Nanobody substitutions against the diphtheria toxin repressor

A leucine in a surface loop of the actinomycete diphtheria toxin repressor lay where two binding loops of the starting nanobody, CDR1 and CDR3, met the target. All structures and binding effects described here were predicted by computation, and none was measured in a laboratory.

Target sequence: MTADVTRVTEDYLRLIWQSRDWPDGQRRPTTGSLAAALGVTPSTVSANLKKLAGRQLIDYEPYGAIALTGEGEKIALHVVRRRRIIETFLVRQLGVEWDEVLDEADRLEHVVSERLIGRLDEILGHPAVDPHGDPIPRPGQAGEPSAVVLSSCVSGDSVQVVRVSDMNTDILRFLSGRGIGLGTTLVVEVEMSATGLMRVRHGERVAELSAPIAAAVLVVPASGAGVQQSPPDRDGPDRDNPAAEDGVTTTGR

Starting nanobody: QLQLVESGGGLVQPGGSLRLSCEASGFTSDFLYTYWYRQAPGKQRELVAFITNNGSTGYADSVKGRFTISRDNAKNTVYLQMNSLRPEDTAIYYCAKLVPRRGAPYEYWGKGTPVTVSS

Backbone model:
């Protein structure tokens, strides 16, 4: 298999796997969504899906579902692990921003040898998650915490951001511009409604989130969130931002 | 300064039990998870268990049903209860906390506590 064929195969299998790696269970790969993610036409996507199905890497019916086979999933998880290790290295060691790292990872994920991936993983200390909170897949390791999409939360919920979708860099930039990142505690002031907007508070700041943005954020109940109060006070936690500390970290409980 | 100190390691016979402790000191800050990792000689470090800020837990397949992670918030301490120990559980056990910092989550590590399971 040529390097170009391997790259194309890996990109498709990774994207198909990633489209289902979200708890809302309603994200499915389509020819349109794959075309947008890959920067190619839907007809190009259809042709490649037929080739992948012929290689028994996916189950694909025209106008139907796209699903990985066991062999396809094995390849996809391998690619996902490489990508998430590379992203983590670029952000933590080289200072690449979490909204810029995706383009660099796209260039690198197909060419970095497994030996070098192993060295990067060792330097990082075998991290559990990447810069977006995505778990780095490893055989037999602990699963993920149970989390829900922010868009499903109701007024009065106090939640902590644990994962943000990396499928859209504009969403990452929007969240960063509002000081929302991993570890941020949010209080839902106005739940997602027929208007399609959700309002959240963190500290003294308020952000209004569209449905696509709120669906791109995974949260868990914040420490002490078993006692929900609605509406929340204006004074939320001050220091839930992903801020640099002078080598000192503490926990919010 | 945040400091993580593991304790409770030692020598134990197969089938035995140990309880590891990870005491965090220095101050308060938000964190995402506390982990237990282990590293056997000549092997890669592997994640054994995690506990989230809100108390949700998870375990590697190799330890599920035998190990239990828990916490005592008053003591700022996370525990790993290890039962039915096997020789393959022999490793240095590390506590880690995942803490968000500007632009990235970082893992802060203790120095480790050795566990040896042998007859």
């Amino acid at each position: 298999m040529t390097a170009d064929v391997t790259r194309v195969t890996e990109d498709y299998l990774r994207l198909i796997w990633q489209s289902r790696d979200w708890p809302d269970g309603q994200r499915r790969p389509t020819t349109g969504s794959l075309a947008a993610a890959l920067g190619v036409t839907p007809s190009t996507v259809s042709a490649n899906l037929k080739k992948l199905a012929g290689r028994q890497l996916i189950d694909y019916e025209p106008y139907g579902a796209i699903a990985l086979t066991g062999e396809g999933e094995k390849i996809a998880l391998h690619v996902v692990r490489r990508r998430r290790i590379i992203e983590t290295f670029l952000v933590r060691q080289l200072g690449v921003e979490w909204d810029e790292v995706l383009d660099e990872a796209d260039r690198l994920e197909h060419v970095v040898s497994e030996r070098l991936i192993g060295r990067l993983d060792e330097i990082l200390g075998h991290p559990a998650v990447d810069p977006h909170g995505d778990p780095i897949p490893r055989p037999g390791q602990a699963g993920e915490p149970s989390a829900v999409v922010l868009s499903s939360c109701v007024s009065g919920d106090s939640v902590q951001v644990v994962r943000v979708s990396d499928m859209n860099t504009d969403i990452l930039r929007f969240l960063s511009g509002r000081g929302i990142g991993l570890g941020t505690t949010l209080v839902v002031e106005v739940e997602m409604s027929a208007t399609g907007l959700m309002r959240v508070r963190h500290g003294e700041r308020v952000a209004e989130l569209s449905a696509p943005i709120a669906a791109a954020v995974l949260v868990v109940p914040a420490s002490g969130a078993g006692v929900q109060q609605s509406p929340p006070d204006r004074d939320g936690p001050d220091r839930d931002n992903p801020a640099a500390e002078d080598g000192v970290t503490t926990t919010g409980r | 300064q945040l400091q993580l100190v593991e304790s409770g390691g030692g020598l134990v016979q197969p089938g035995g039990s140990l309880r590891l402790s990870c005491e965090a000191s220095g101050f308060t800050s938000d964190f995402l998870y506390t982990y237990w990792y282990r590293q056997a000689p000549g092997k890669q470090r592997e994640l054994v268990a995690f506990i989230t800020n809100n108390g949700s837990t998870g375990y590697a397949d190799s330890v599920k049903g035998r190990f239990t992670i828990s916490r005592d918030n008053a003591k700022n301490t996370v525990y790993l209860q290890m039962n039915s120990l096997r020789p393959e559980d022999t490793a240095i056990y590390y506590c880690a906390k995942l803490v968000p910092r500007r632009g990235a989550p970082y893992e802060y590590w203790g120095k480790g506590t050795p566990v040896t399971v042998s007859s």

Numbering runs sequentially along each chain and follows no antibody scheme. The leucine was target L182. CDR3 also reached target R92 and the loop from H126 to P131, while CDR2 and the framework lay along target G140 to P145. Each step was made on the template, the best design up to that point, and compared with it.

1. The substitution P100->N replaced a CDR3 proline that rested against target L182. It was predicted to be very harmful, and the template was kept. The variant could not be placed reliably on the target. Asparagine is more polar and more flexible than proline, so it may have cost both a nonpolar contact and the shape of the loop.

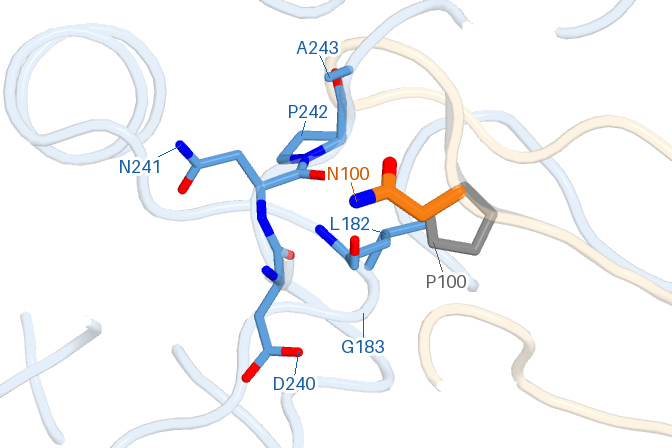
P100->N laid onto the earlier pose near target L182 and G183, with the old side chain gray, the new one orange and target residues blue. In every panel, a dashed line is a polar contact in that particular model; the discussion ignores those that don't recur across predictions.

2. F50->I and Y59->H were made together in CDR2. F50 had lain along target A142 to P145, while Y59 only grazed target Q141 to G143. The pair was predicted to improve binding and entered the template. In a shifted pose, I50 kept only the contact with target P145, which binder Y33 lost, and H59 formed a backbone hydrogen bond with target G143. Smaller side chains may have let the backbones approach, but neither substitution could be credited alone.

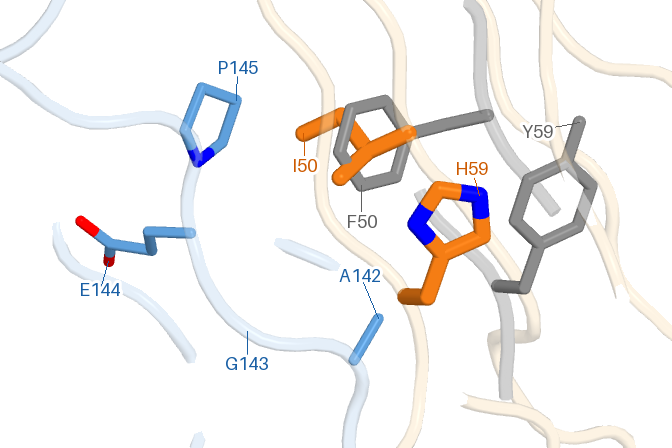
F50->I and Y59->H beside target A142, G143, E144 and P145.

3. A104->W put a tryptophan in CDR3 where alanine had just brushed V91, in a target helix. Binding was predicted to weaken greatly, so alanine stayed. No dependable pose emerged. The indole ring was probably too large for the space beside the helix.

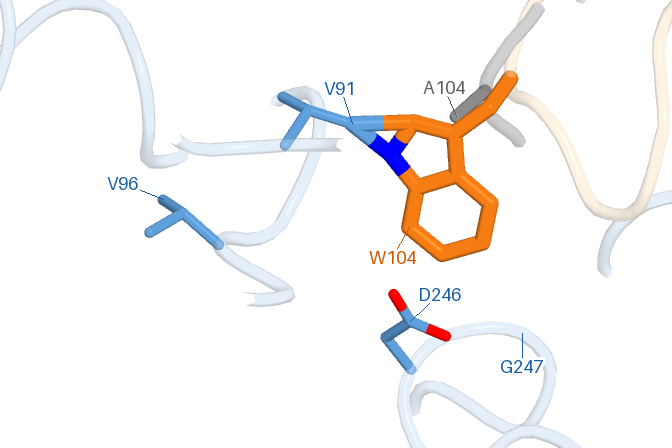
A104->W near target V91 and V96.

4. P105->A removed a CDR3 proline that touched target V129, D130, P131 and L182 and hydrogen-bonded through its backbone to target R92. This was predicted to strengthen binding, and the variant became the template. A105 kept the R92 bond and added a backbone bond to target P131, plausibly because alanine has the amide hydrogen that proline lacks. As the pose adjusted, the backbones of binder R102 and G103 bonded to target W98 and L182 respectively, although H59 lost its bond to target G143.

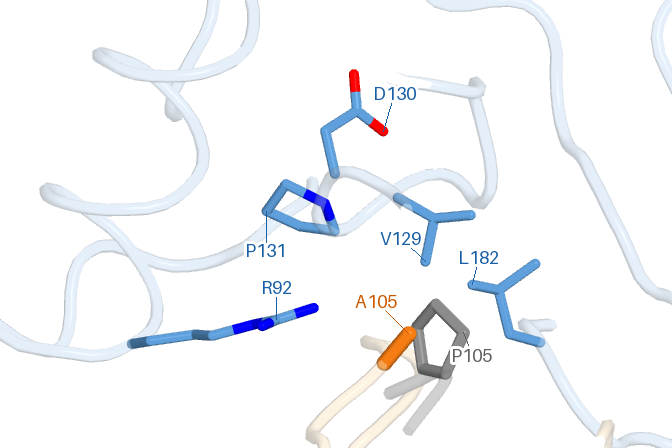
P105->A among target R92, V129, D130, P131 and L182.

5. This step combined T57->W, at a CDR2 residue that skimmed target P145, with A105->L, at the alanine bonded to target R92 and P131. The combination was predicted to impair binding and was dropped. W57 made little contact. L105 leaned on target V129 and L182 but lost the P131 bond, and binder Y37 lost its bond to target A128. Leucine's bulk may have held the backbone away, though the tryptophan could have contributed.

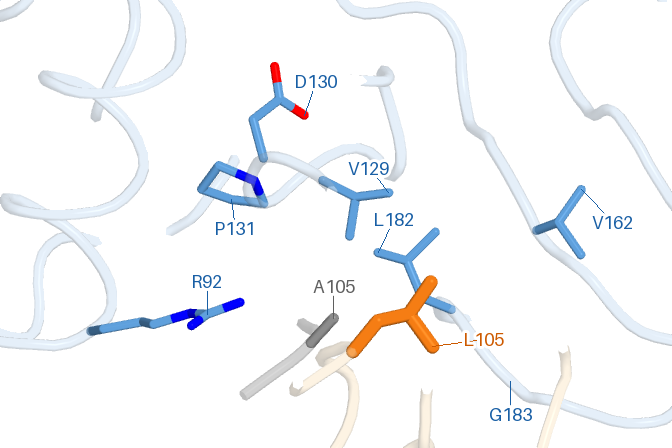
A105->L with target R92, V129, P131 and L182.

6. G103->L and Y106->F changed two CDR3 residues, the first bonded to the backbone of target L182 and the second resting on target R92. Together they were predicted to be harmless but no help, and the template stood. Both contacts survived, and L103 added packing against target W98, S176 and G179 to G181. Losses elsewhere, including the bond from binder Y37 to target A128, may have offset that gain.

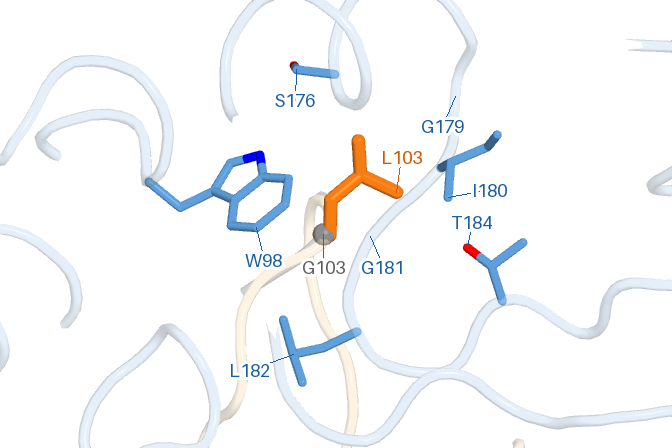
G103->L near target W98, S176 and G179 to L182.

7. N53->S in CDR2 was paired with A104->K. N53 had only glancing contact with target Q160 and S223, whereas A104 now sat against target W98. The prediction was for much weaker binding, and neither was kept. The complex had no trustworthy pose. Given step 3, a long, charged side chain at 104 seemed the likelier cause, but it was not tested alone.

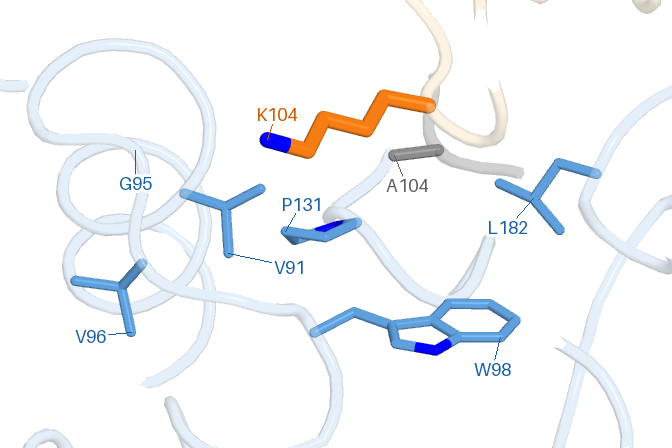
A104->K with target V91, W98, P131 and L182.

8. H59->Y restored the tyrosine at a position lightly touching target A142 and G143, and R102->G removed the side chain of a residue whose backbone bonded to target W98. Predicted binding was essentially unchanged, so the template remained. G102 kept the W98 bond, suggesting that the arginine side chain was dispensable. Y59 gained a backbone bond to target G143, while binder Y33 came off target V162.

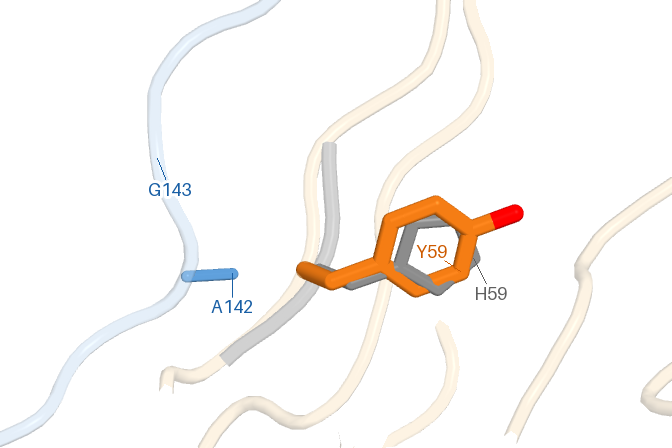
H59->Y beside target A142 and G143, with the old binder laid onto the new pose.

9. A105->D placed an acid at the position whose backbone held target R92 and P131. It was predicted to impair binding severely and was discarded. D105 made neither bond, and binder L98 and R102 lost their holds on target V129 and W98. Despite the nearby arginine, the carboxylate was probably ill suited to a largely nonpolar spot that also bordered target D130.

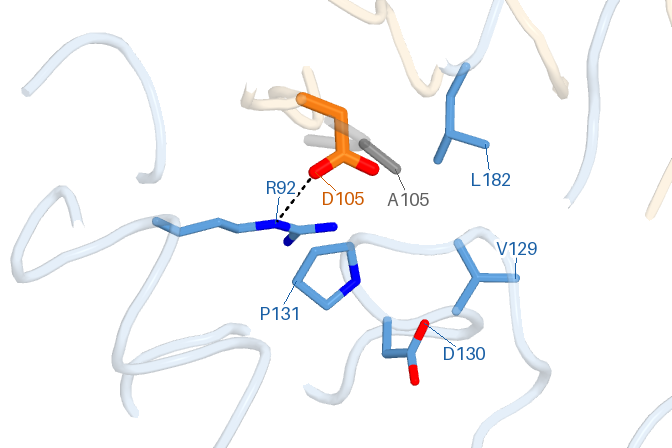
A105->D among target R92, V129, D130, P131 and L182.

10. F31->V in CDR1 came with H59->Y. Both old residues were peripheral, F31 grazing target Q160 and H59 grazing target A142 and G143. The pair was predicted to be helpful and was carried forward. The new side chains touched the same residues just as lightly, and binder I50 gained contact with target A142 as the pose moved. These contacts did not really explain the improvement, and neither substitution was isolated.

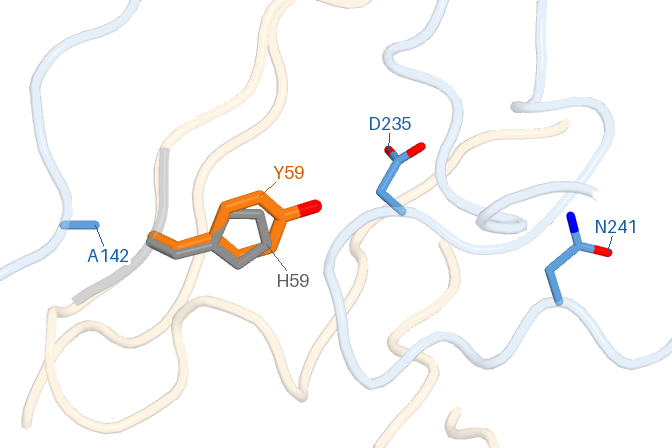
H59->Y near target A142.

11. V31->H and G58->W altered residues at the fringe of the interface, V31 near target Q160 and G58 near target A142 and G143. They were predicted to make little difference, and neither was adopted. H31 stayed marginal, while W58 settled on target G143 and E144. The added surface may have been cancelled out, since binder R45 came close to the like charge of target R138 and binder Y37 lost its bond to target A128.

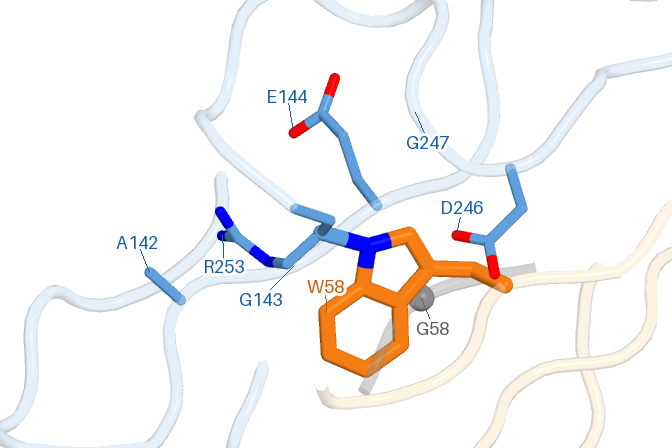
G58->W beside target A142, G143 and E144.

12. Y33->F and E107->R were tried together. Y33, in CDR1, lay against target V162. E107, in CDR3, formed a salt bridge with target R92, touched target P127 and hydrogen-bonded to the backbone of target A128 and V129. Binding was predicted to suffer badly, and the template was retained. No reliable pose was found. Reversing the charge opposite R92 was the obvious suspect, although loss of the tyrosine hydroxyl could also have mattered.

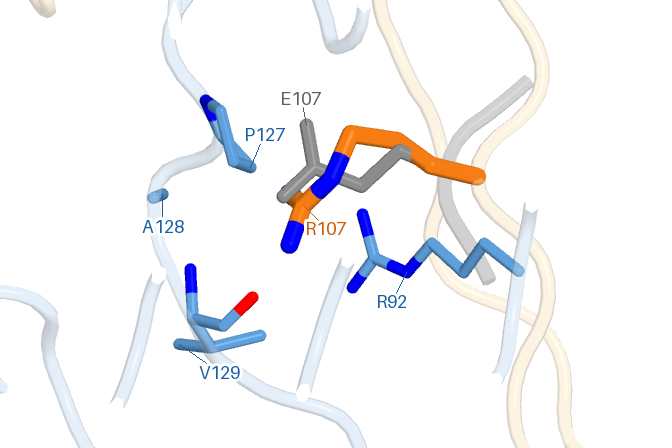
E107->R laid onto the earlier pose, with target R92, P127, A128 and V129.

13. P100->F exchanged the proline, by now in contact with target L182 and G183, for an aromatic residue. This was predicted to weaken binding sharply, and proline stayed. The variant's position on the target was uncertain. Taken with step 1, the result suggested that being nonpolar was not enough, and that proline's compactness or rigidity mattered.

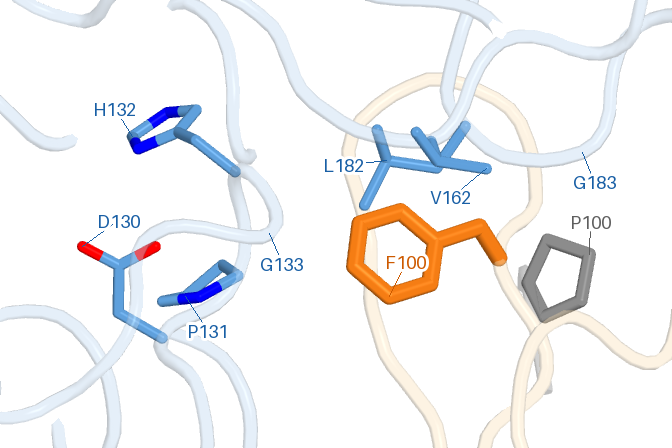
P100->F laid onto the earlier pose, near target P131, V162, L182 and G183.

14. Y33->F was next combined with L98->T, at residues that packed against target V162 and V129 respectively. The two were predicted to be strongly harmful and were left behind. F33 and T98 scarcely reached those valines, and binder L32 and I50 also lost contacts, although binder R102 gained a salt bridge to target E97. Poorer cover of the valines probably hurt, but the blame could not be divided.

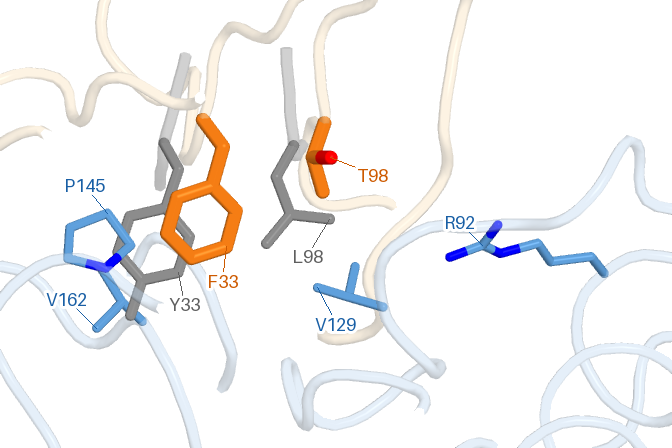
Y33->F and L98->T with target R92, V129, P145 and V162.

15. G103->L, at the glycine bonded to target L182, was joined by E107->M, at the glutamate that held target R92, A128 and V129. This step was predicted to impair binding greatly, leaving the template as it was. L103 packed as in step 6. M107 made only a backbone bond to R92, and binder A60 and D61 came away from target Q141 and G140. Because L103 had been tolerated before, loss of the carboxylate was the more probable cause.

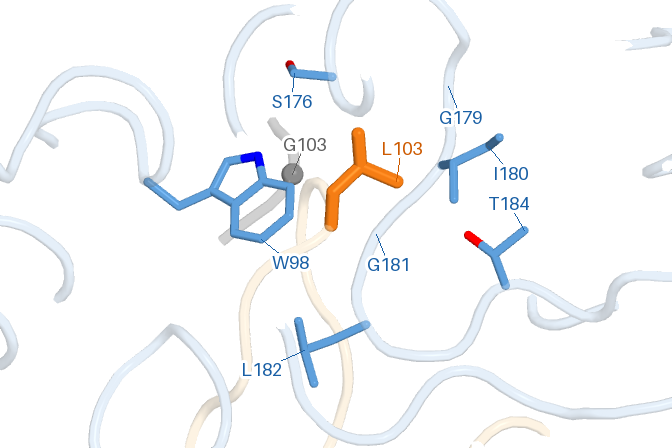
G103->L with target W98, S176 and G179 to L182.

16. P100->S put a small polar residue in place of the proline lying on target L182 and G183. It was predicted to weaken binding, though less drastically than the other substitutions there, and was not kept. S100 still touched L182 and hydrogen-bonded to its backbone, but binder L32, A60 and D61 lost contacts in the shifted pose. Serine probably fitted the space without bracing the loop as proline did.

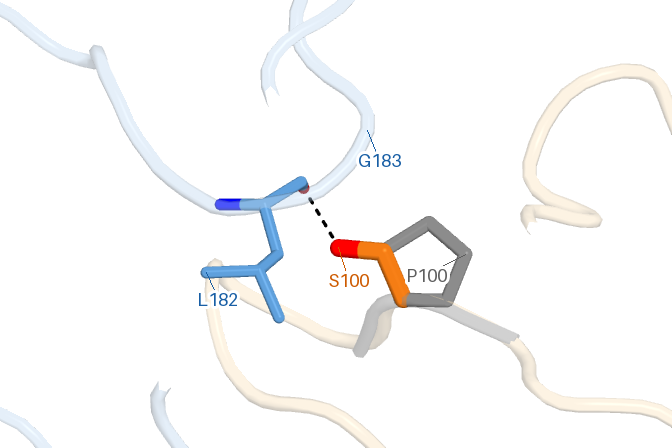
P100->S beside target L182 and G183.

17. Y59->L replaced the tyrosine that lightly touched target A142 and G143. The predicted effect was neutral, and tyrosine remained. L59 was equally peripheral, which suggested that this side chain contributed little, although the pose moved and binder P100 lost contact with target L182.

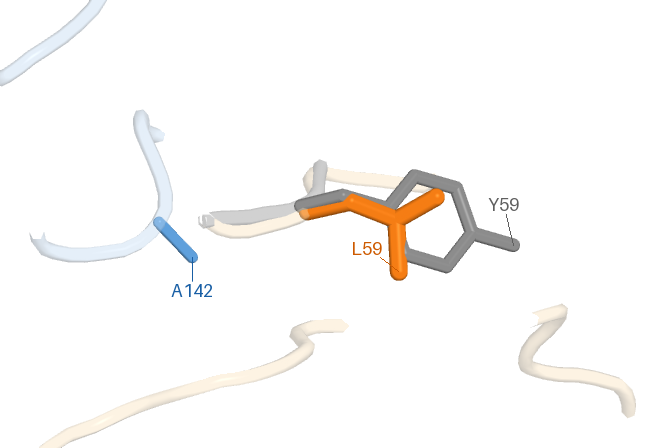
Y59->L near target A142, with the old binder laid onto the new pose.

The best design of the series was the template from step 10, which was predicted to bind far better than the start. It carried F31->V, F50->I and P105->A, with position 59 back at its starting tyrosine.

Final nanobody: QLQLVESGGGLVQPGGSLRLSCEASGFTSDVLYTYWYRQAPGKQRELVAIITNNGSTGYADSVKGRFTISRDNAKNTVYLQMNSLRPEDTAIYYCAKLVPRRGAAYEYWGKGTPVTVSS

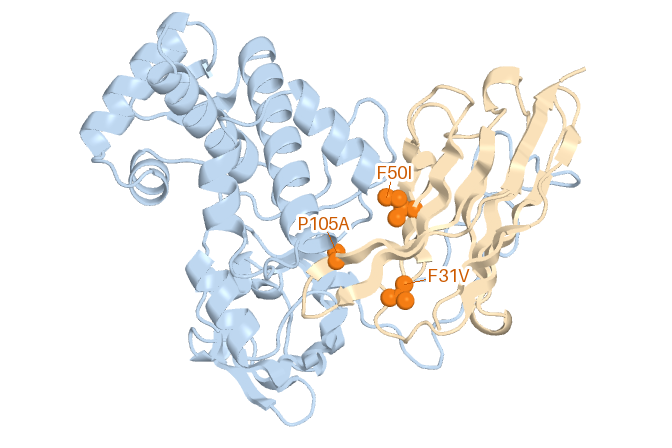
The whole final complex, with the target pale blue, the binder pale orange and the side chains that differ from the start as orange spheres.

Against this target, the predictions favored a closely fitting CDR3 that bonded through its backbone, from positions 102, 103 and 105, to target W98, L182, R92 and P131. The preferred side chains were proline at 100, alanine at 104 and 105, and glutamate at 107 to pair with target R92 and the backbone of target A128 and V129. Binder Y33 and L98 covered target V162 and V129 and appeared worth keeping, though they, like E107, were changed only in pairs. Binder I50 on target A142 and P145, together with framework contacts near target H126, A128 and G140, completed the interface. Binder positions 31, 58, 59, 102, 103 and 106 tolerated the changes tried in at least one variant, but extra packing from 58 or 103 brought no predicted gain. The predictions argued against replacing P100, putting bulk or charge at 104 or 105, and removing the acid at 107.